Side-chain replacements in a minibinder against a Clonostachys CYTH domain-containing protein

The target is a CYTH domain-containing protein from Clonostachys.

Target sequence: MDFLKNKIIKFAPPLKPLPTFEKVIKFNWNPTGLTVPGDTELSYEVVDDRNLFGDSAYTVISRTPRSNGDIVGKFDWSKMTAKLEIEFPLTSRELKYQALNGHFDATDIGRLEWRITDMDWKHATWRLLDEDGEPVALVDLHKSGALGTIEIVRMGLPRAAFEEVLVCSIAQIEDHLRMMRHSKNAALMTVAGNTVAVAGINSLPY

Starting minibinder: MSKQKKIQQLQTKFMLPLLLRMVYTGSYEFTQKELEIIESAREKVDDPKSDFKKIAQKLAKIVYEIM

Modelled complex:
Amino acid sequence: MDFLKNKIIKFAPPLKPLPTFEKVIKFNWNPTGLTVPGDTELSYEVVDDRNLFGDSAYTVISRTPRSNGDIVGKFDWSKMTAKLEIEFPLTSRELKYQALNGHFDATDIGRLEWRITDMDWKHATWRLLDEDGEPVALVDLHKSGALGTIEIVRMGLPRAAFEEVLVCSIAQIEDHLRMMRHSKNAALMTVAGNTVAVAGINSLPY
Amino acid sequence: MSKQKKIQQLQTKFMLPLLLRMVYTGSYEFTQKELEIIESAREKVDDPKSDFKKIAQKLAKIVYEIM
Repeated sequence: MDFLKNKIIKFAPPLKPLPTFEKVIKFNWNPTGLTVPGDTELSYEVVDDRNLFGDSAYTVISRTPRSNGDIVGKFDWSKMTAKLEIEFPLTSRELKYQALNGHFDATDIGRLEWRITDMDWKHATWRLLDEDGEPVALVDLHKSGALGTIEIVRMGLPRAAFEEVLVCSIAQIEDHLRMMRHSKNAALMTVAGNTVAVAGINSLPY
Repeated sequence: MSKQKKIQQLQTKFMLPLLLRMVYTGSYEFTQKELEIIESAREKVDDPKSDFKKIAQKLAKIVYEIM
């Protein structure tokens, strides 16, 4: 049992216990955006064209029009590798990485790594960790698959770094939902034994 | 590879990431047989000689049990 699990799993360092956080910025996530209760200026809109049956459609994250409407991030998946491809138009930065155990260099923060910490079908939780294993963000996708939270637990981030963390957190949630959708559809198509169902996948806009 | 076999390989590629993440997190108690199926699929998914119809059918059964 353990040998097969170890053969499948790449070793990762043990997670440190979470400290008590004196201050956090906790966003409520849903497919249309991010909000913070009591803060109408610190909110974001998410336009997710994935619902048009395309994994090739960009997800666009923008500040609300009340704030200034700027596009702070865009992402999609590579058709060939399934890596996340993320753009930050305001700073002309781009990232490309696999969502599972993905890592990237964040503006001013340095190297960050995603660690999925729990999952139960649609429910999933992640930590975004720095090189010392200290959390920068905590992400919780609720079991409904339509609600969640993104908590920024590292204070004092410059706006660019803060928004990179938010965009990448949204991408983790949507990657999980995309993976669930694709796995379910593939299972259904396999049981049906039907090439027509696969042709339907190829006709989606991605 | 035939077009049908490529389709079955793609079905396998869509199901594996879910199952591997569930093994990784320990969030589901797979049987020994299920772990053998998952590991065998991971080893064979990029090998064009594999019987992708059989592999995909075995993985789909596991995915259905989880759902």

Every structure and outcome here is a computed prediction, not a measurement.

Problem: In the starting binder, Glu39 touches target Ile8 and forms a salt bridge with Lys7, Lys44 has no steady partner, and Tyr64 rests on target Ala187, Leu188 and Val191. What does E39L+K44Q+Y64L do?

Solution: It is predicted to improve binding and becomes the template, the best design so far, on which new replacements are made. Both leucines keep their predecessors' neighbors, though the salt bridge goes. Leucine may suit these largely nonpolar patches, but no single replacement can take the credit.

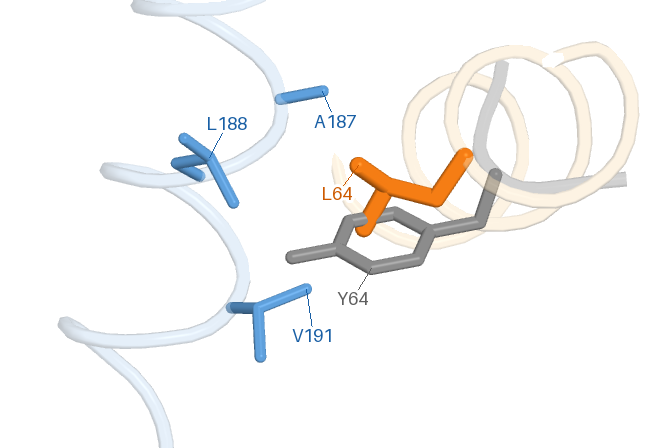
Y64L beside target Ala187, Leu188 and Val191, with the old side chain gray, the new one orange and target residues blue. Throughout, dashed lines are the polar contacts of just the one model drawn; the text follows the consensus of the predictions, so the two can differ.

Problem: Binder Glu43 now has no steady contact, Gln57 touches target Thr190, and Ala60 sits against target Ala187 and Thr190. How does E43D+Q57V+A60R fare?

Solution: The calculation strongly disfavors it and yields no reliable bound arrangement. One possibility is that arginine cannot fit where alanine faces the target helix.

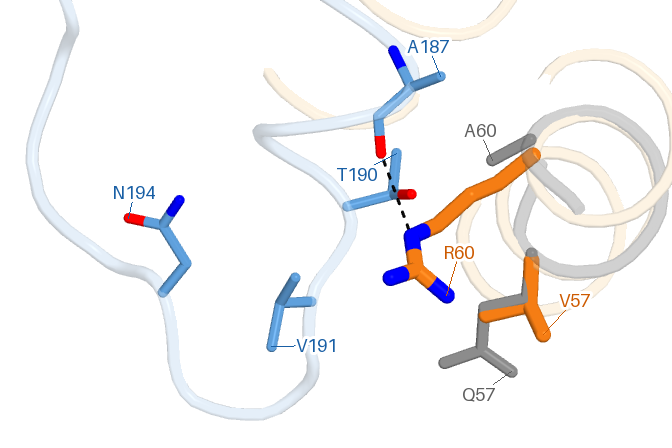
A60R and Q57V near target Ala187, Thr190, Val191 and Asn194.

Problem: The template's Leu10 lacks a steady partner, while its Tyr24 lies on Lys10 in a target loop. What follows from L10Y+Y24D?

Solution: The step is predicted to be neutral, so the template stays. Binder Tyr10 and Phe14 pick up target Ile201, while Asp24 only grazes target Ile9 and Lys10. Gains and losses may cancel.

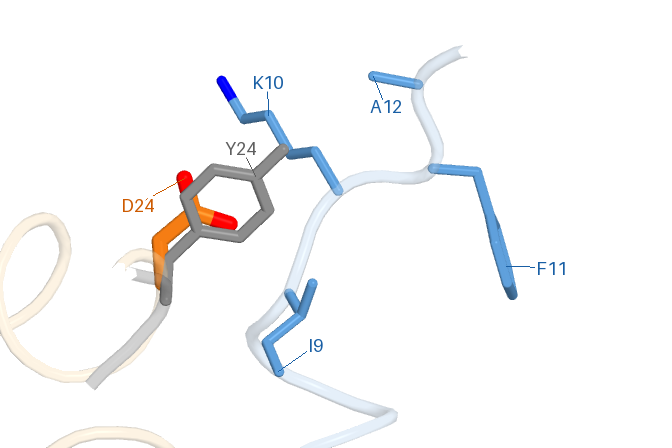
Y24D beside target Ile9, Lys10, Phe11 and Ala12.

Problem: Ser27, in a binder loop, hydrogen-bonds to the backbone of target Met119. Binder Val63 touches target Trp121 and Ala187, and Leu64 covers target Ala187, Leu188 and Val191. What about S27Y+V63M+L64Y?

Solution: It is predicted to impair binding severely. Tyr27 meets target Met119 and Asp120 without the hydrogen bond, Met63 trades target Trp121 for Ser183, and Tyr64 loses target Ala187. The missing bond and the added bulk may both contribute.

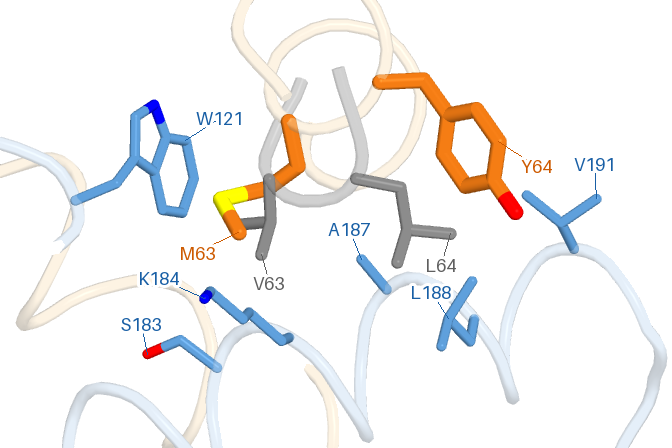
L64Y and V63M among target Trp121, Ser183, Ala187, Leu188 and Val191.

Problem: Binder Val23 leans on target Ile8, and Ala60 faces target Ala187 and Thr190. What happens with V23F+A60Q?

Solution: The pair is predicted to be highly deleterious, and the binder cannot be placed with confidence. Both side chains grow, so crowding at either site is plausible.

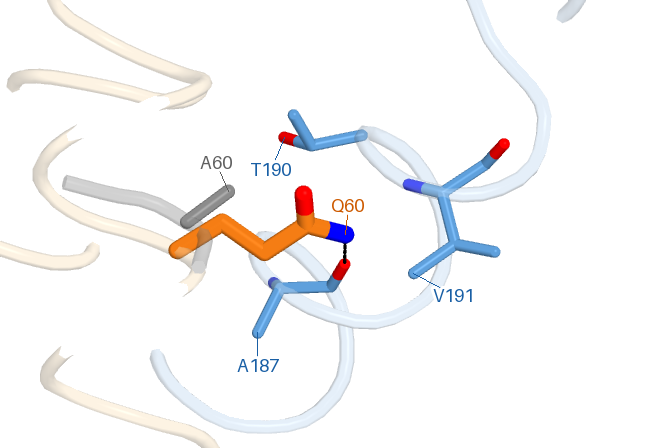
A60Q opposite target Ala187, Thr190 and Val191.

Problem: Binder Gln11 touches target Ala186 and hydrogen-bonds to Thr190. Binder Leu10 has no steady contact, and Val63 meets target Trp121 and Ala187. How does L10F+Q11K+V63F compare?

Solution: It is heavily disfavored by the calculation. Phe10 finds no partner, Lys11 touches target Ala186 and Met189 but loses the hydrogen bond, and Phe63 adds target Ser183. Binder Leu64 also leaves target Leu188, suggesting a poorer fit along this helix.

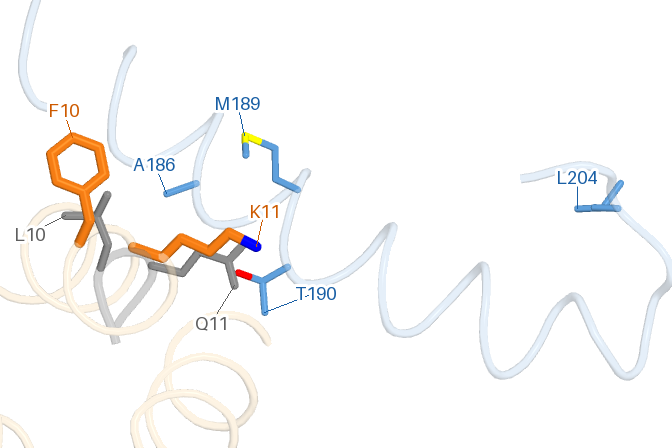
Q11K and L10F with target Ala186, Met189, Thr190 and Leu204.

Problem: Binder Glu36 just brushes target Leu4, while Ala60 still sits on target Ala187 and Thr190. What is the effect of E36K+A60T?

Solution: This step is predicted to impair binding. Lys36 settles on target Leu4 and Thr60 keeps alanine's partners, but binder Gln57 and Leu64 lose target Thr190 and Leu188, respectively. Even a small branched residue at position 60 may prop the helices apart.

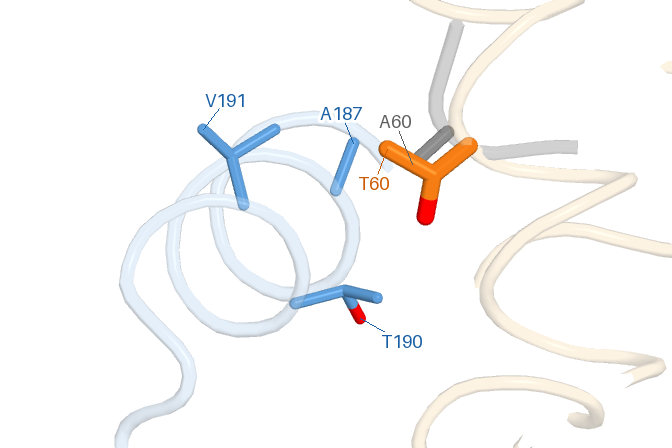
A60T against target Ala187, Thr190 and Val191.

Problem: Binder Phe14 lies over target His182 and Ala186, its backbone hydrogen-bonded to Ser183. A turn away, binder Leu10 has no steady partner. Where does L10Q+F14D lead?

Solution: It is favored by the calculation and becomes the template. Gln10 has no steady partner either, Asp14 keeps only target His182, and binder Gln57 loses target Thr190. The contacts do not explain the gain.

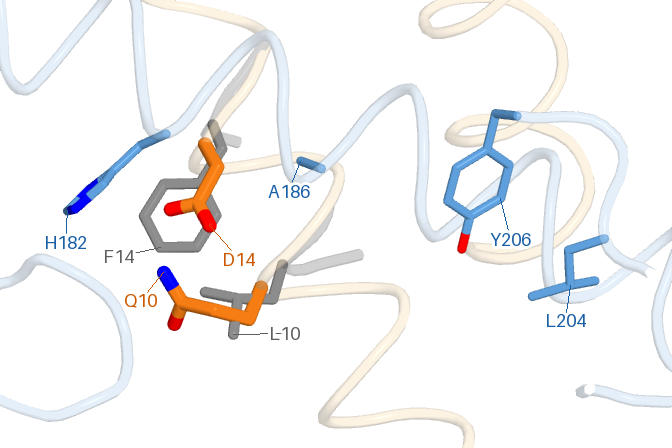
F14D and L10Q near target His182, Ala186, Leu204 and Tyr206.

Problem: Leu35 in the binder's second helix touches target Leu4 and Lys5, and Ala56 in its third skims target Thr190. What does L35F+A56M bring?

Solution: The replacements are predicted to be deleterious together. Phe35 meets target Lys5 and Ile8, and Met56 reaches target Thr190. However, binder Gln11 and Arg42 lose their hydrogen bonds to target Thr190 and the Ile8 backbone, perhaps because the larger residues shift the binder.

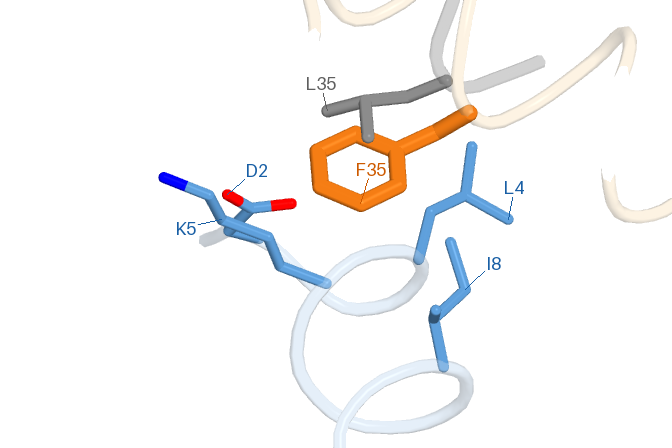
L35F beside target Asp2, Leu4, Lys5 and Ile8.

Problem: Along the binder's first helix, Gln11 hydrogen-bonds to target Thr190, Met15 covers target Ala186 and Ala187, and Leu18 nestles among target Trp121, Met179, Met180 and Ser183. How does Q11A+M15A+L18F do?

Solution: The calculation disfavors it. Phe18 keeps leucine's partners and adds target Met119, but the two alanines scarcely reach the target. Their lost packing and hydrogen bond are the likely cost.

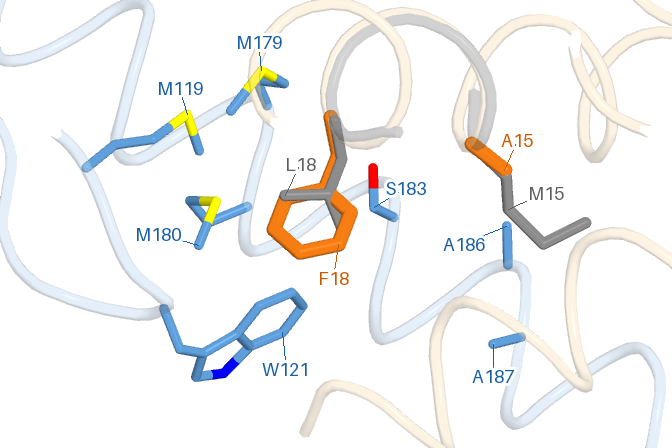
L18F and M15A among target Met119, Trp121, Met179, Met180, Ser183, Ala186 and Ala187.

Problem: Binder Leu18 occupies that same pocket. Binder Arg21 spans target Leu100, Ile116, Met119 and Met179 and hydrogen-bonds to His176, while binder Arg42 bonds to the target's Ile8 backbone. What comes of L18F+R21A+R42Q?

Solution: It is predicted to improve binding greatly and is the new template. Phe18 gains target Met119 in place of Trp121, Ala21 retains target Leu100 and Met119, and Gln42 keeps the backbone bond while also resting against target Ile8. Binder Leu20, Tyr24 and Thr25 gain contacts too. An aromatic ring suits methionine-rich surroundings, and removing two long, charged side chains may allow a closer fit, though these effects cannot be separated.

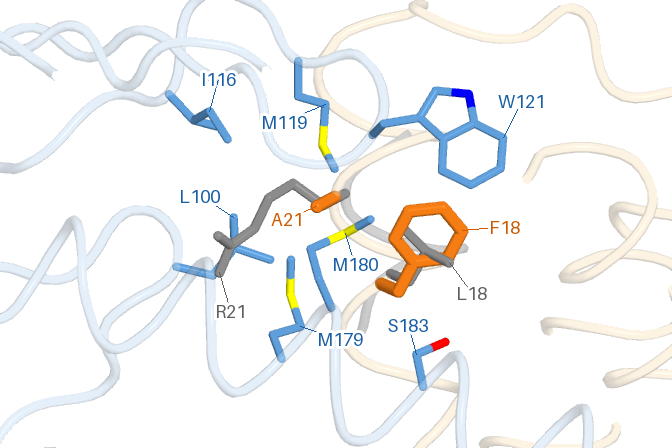
L18F and R21A with target Leu100, Ile116, Met119, Trp121, Met179 and Met180.

Problem: Binder Ser27 and Gln42 hydrogen-bond to the target backbone at Met119 and Ile8, and binder Phe30 lightly touches target Met1. What does S27T+F30A+Q42I change?

Solution: It is strongly disfavored by the calculation, with no dependable complex to inspect. Isoleucine cannot make glutamine's side-chain bond, threonine may crowd the loop, and Phe30 might support the binder's own fold.

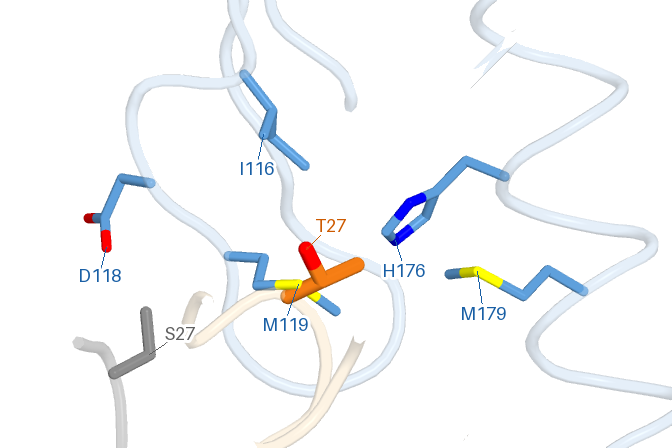
S27T, overlaid on the template's pose, near target Ile116, Asp118, Met119, His176 and Met179.

Problem: Binder Phe18 sits among target Met119, Met179, Met180 and Ser183, Ser27 bonds to target Met119, and Gln32 touches target Met1 and Leu4. What about F18T+S27V+Q32M?

Solution: The step is predicted to impair binding sharply, and the binder's placement becomes uncertain. Threonine probably underfills the methionine pocket, and valine lacks serine's hydroxyl.

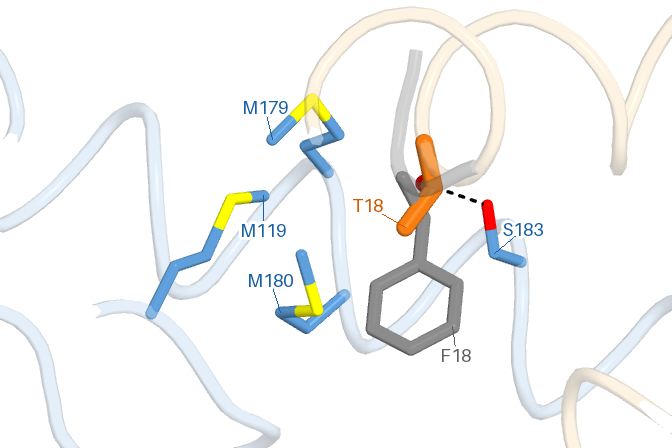
F18T among target Met119, Met179, Met180 and Ser183.

Problem: Binder Tyr24 now contacts target Ile9, Phe11, Asn101, Arg115 and Ile116, while Gln42 holds target Ile8. How does Y24E+Q42F turn out?

Solution: It is predicted to be very deleterious. Glu24 keeps only target Ile9 and a hydrogen bond to Asn101, Phe42 has no steady contact, and binder Leu20 leaves target Ile8. Losing both the ring's packing and glutamine's bond is a likely explanation.

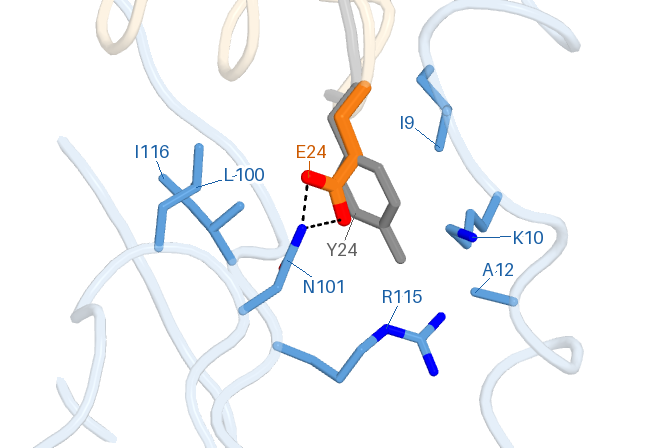
Y24E near target Ile9, Asn101, Arg115 and Ile116.

Problem: Binder Asp14 touches target His182, Met15 covers target Ala186 and Ala187, and Tyr24 lies between target Ile9 and Ile116. What results from D14Y+M15A+Y24N?

Solution: The calculation disfavors it by a wide margin. Tyr14 adds target Ala186 and Ile201, but Ala15 hardly reaches target Ser183 and Asn24 keeps only target Ile9. The packing lost at positions 15 and 24 probably outweighs the additions.

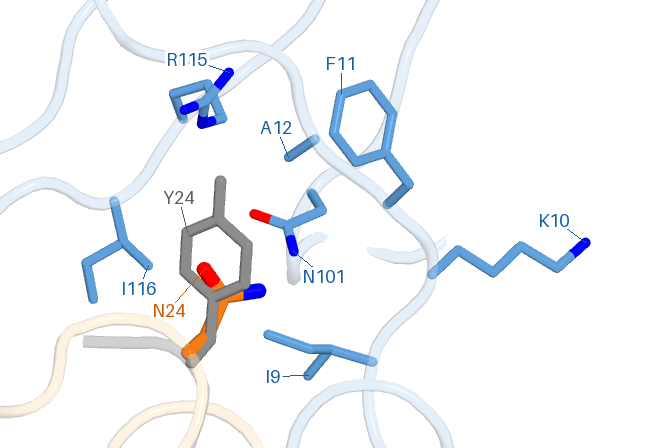
Y24N beside target Ile9, Phe11, Asn101, Arg115 and Ile116.

The best design of the series carries E39L+K44Q+Y64L, L10Q+F14D and L18F+R21A+R42Q. It is predicted to bind far better than the starting design, with a confidently modelled interface.

Final sequence: MSKQKKIQQQQTKDMLPFLLAMVYTGSYEFTQKELEIILSAQEQVDDPKSDFKKIAQKLAKIVLEIM

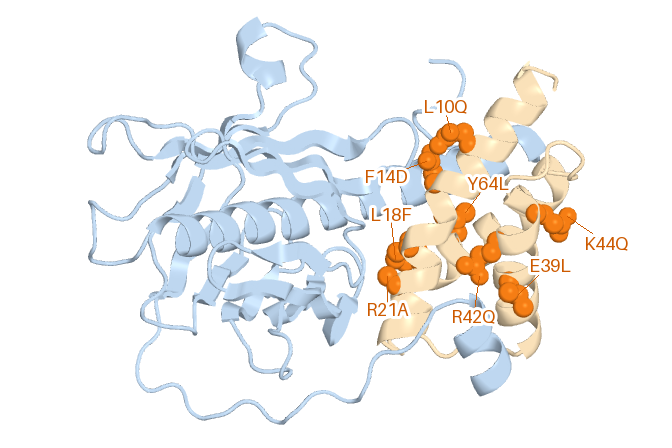
The final complex, with the target pale blue, the binder pale orange and side chains that differ from the start as orange spheres.

Against this target, the predictions favor a mostly nonpolar face secured by a few hydrogen bonds, though every step changes several residues, so individual roles are inferred. At the center, binder Phe18 fills the pocket of target Met119, Met179 and Met180, with a small Ala21 nearby. Binder Met15, Ala60, Val63 and Leu64 line the target helix around Ala187, while binder Leu35 and Leu39 cover the target's N-terminal helix. An aromatic ring at binder position 24 appears valuable once it packs broadly, although a step that removes it from an earlier template is neutral.

The favored hydrogen bonds come from uncharged polar side chains: binder Gln11 to target Thr190, and binder Ser27 and Gln42 to the target backbone at Met119 and Ile8. Binder positions 10 and 14 can be polar. The predictions argue against enlarging Ala60, adding bulk at binder positions 23, 35 or 63, shortening Met15 or Phe18, and trading those hydrogen bonds for extra hydrophobic surface.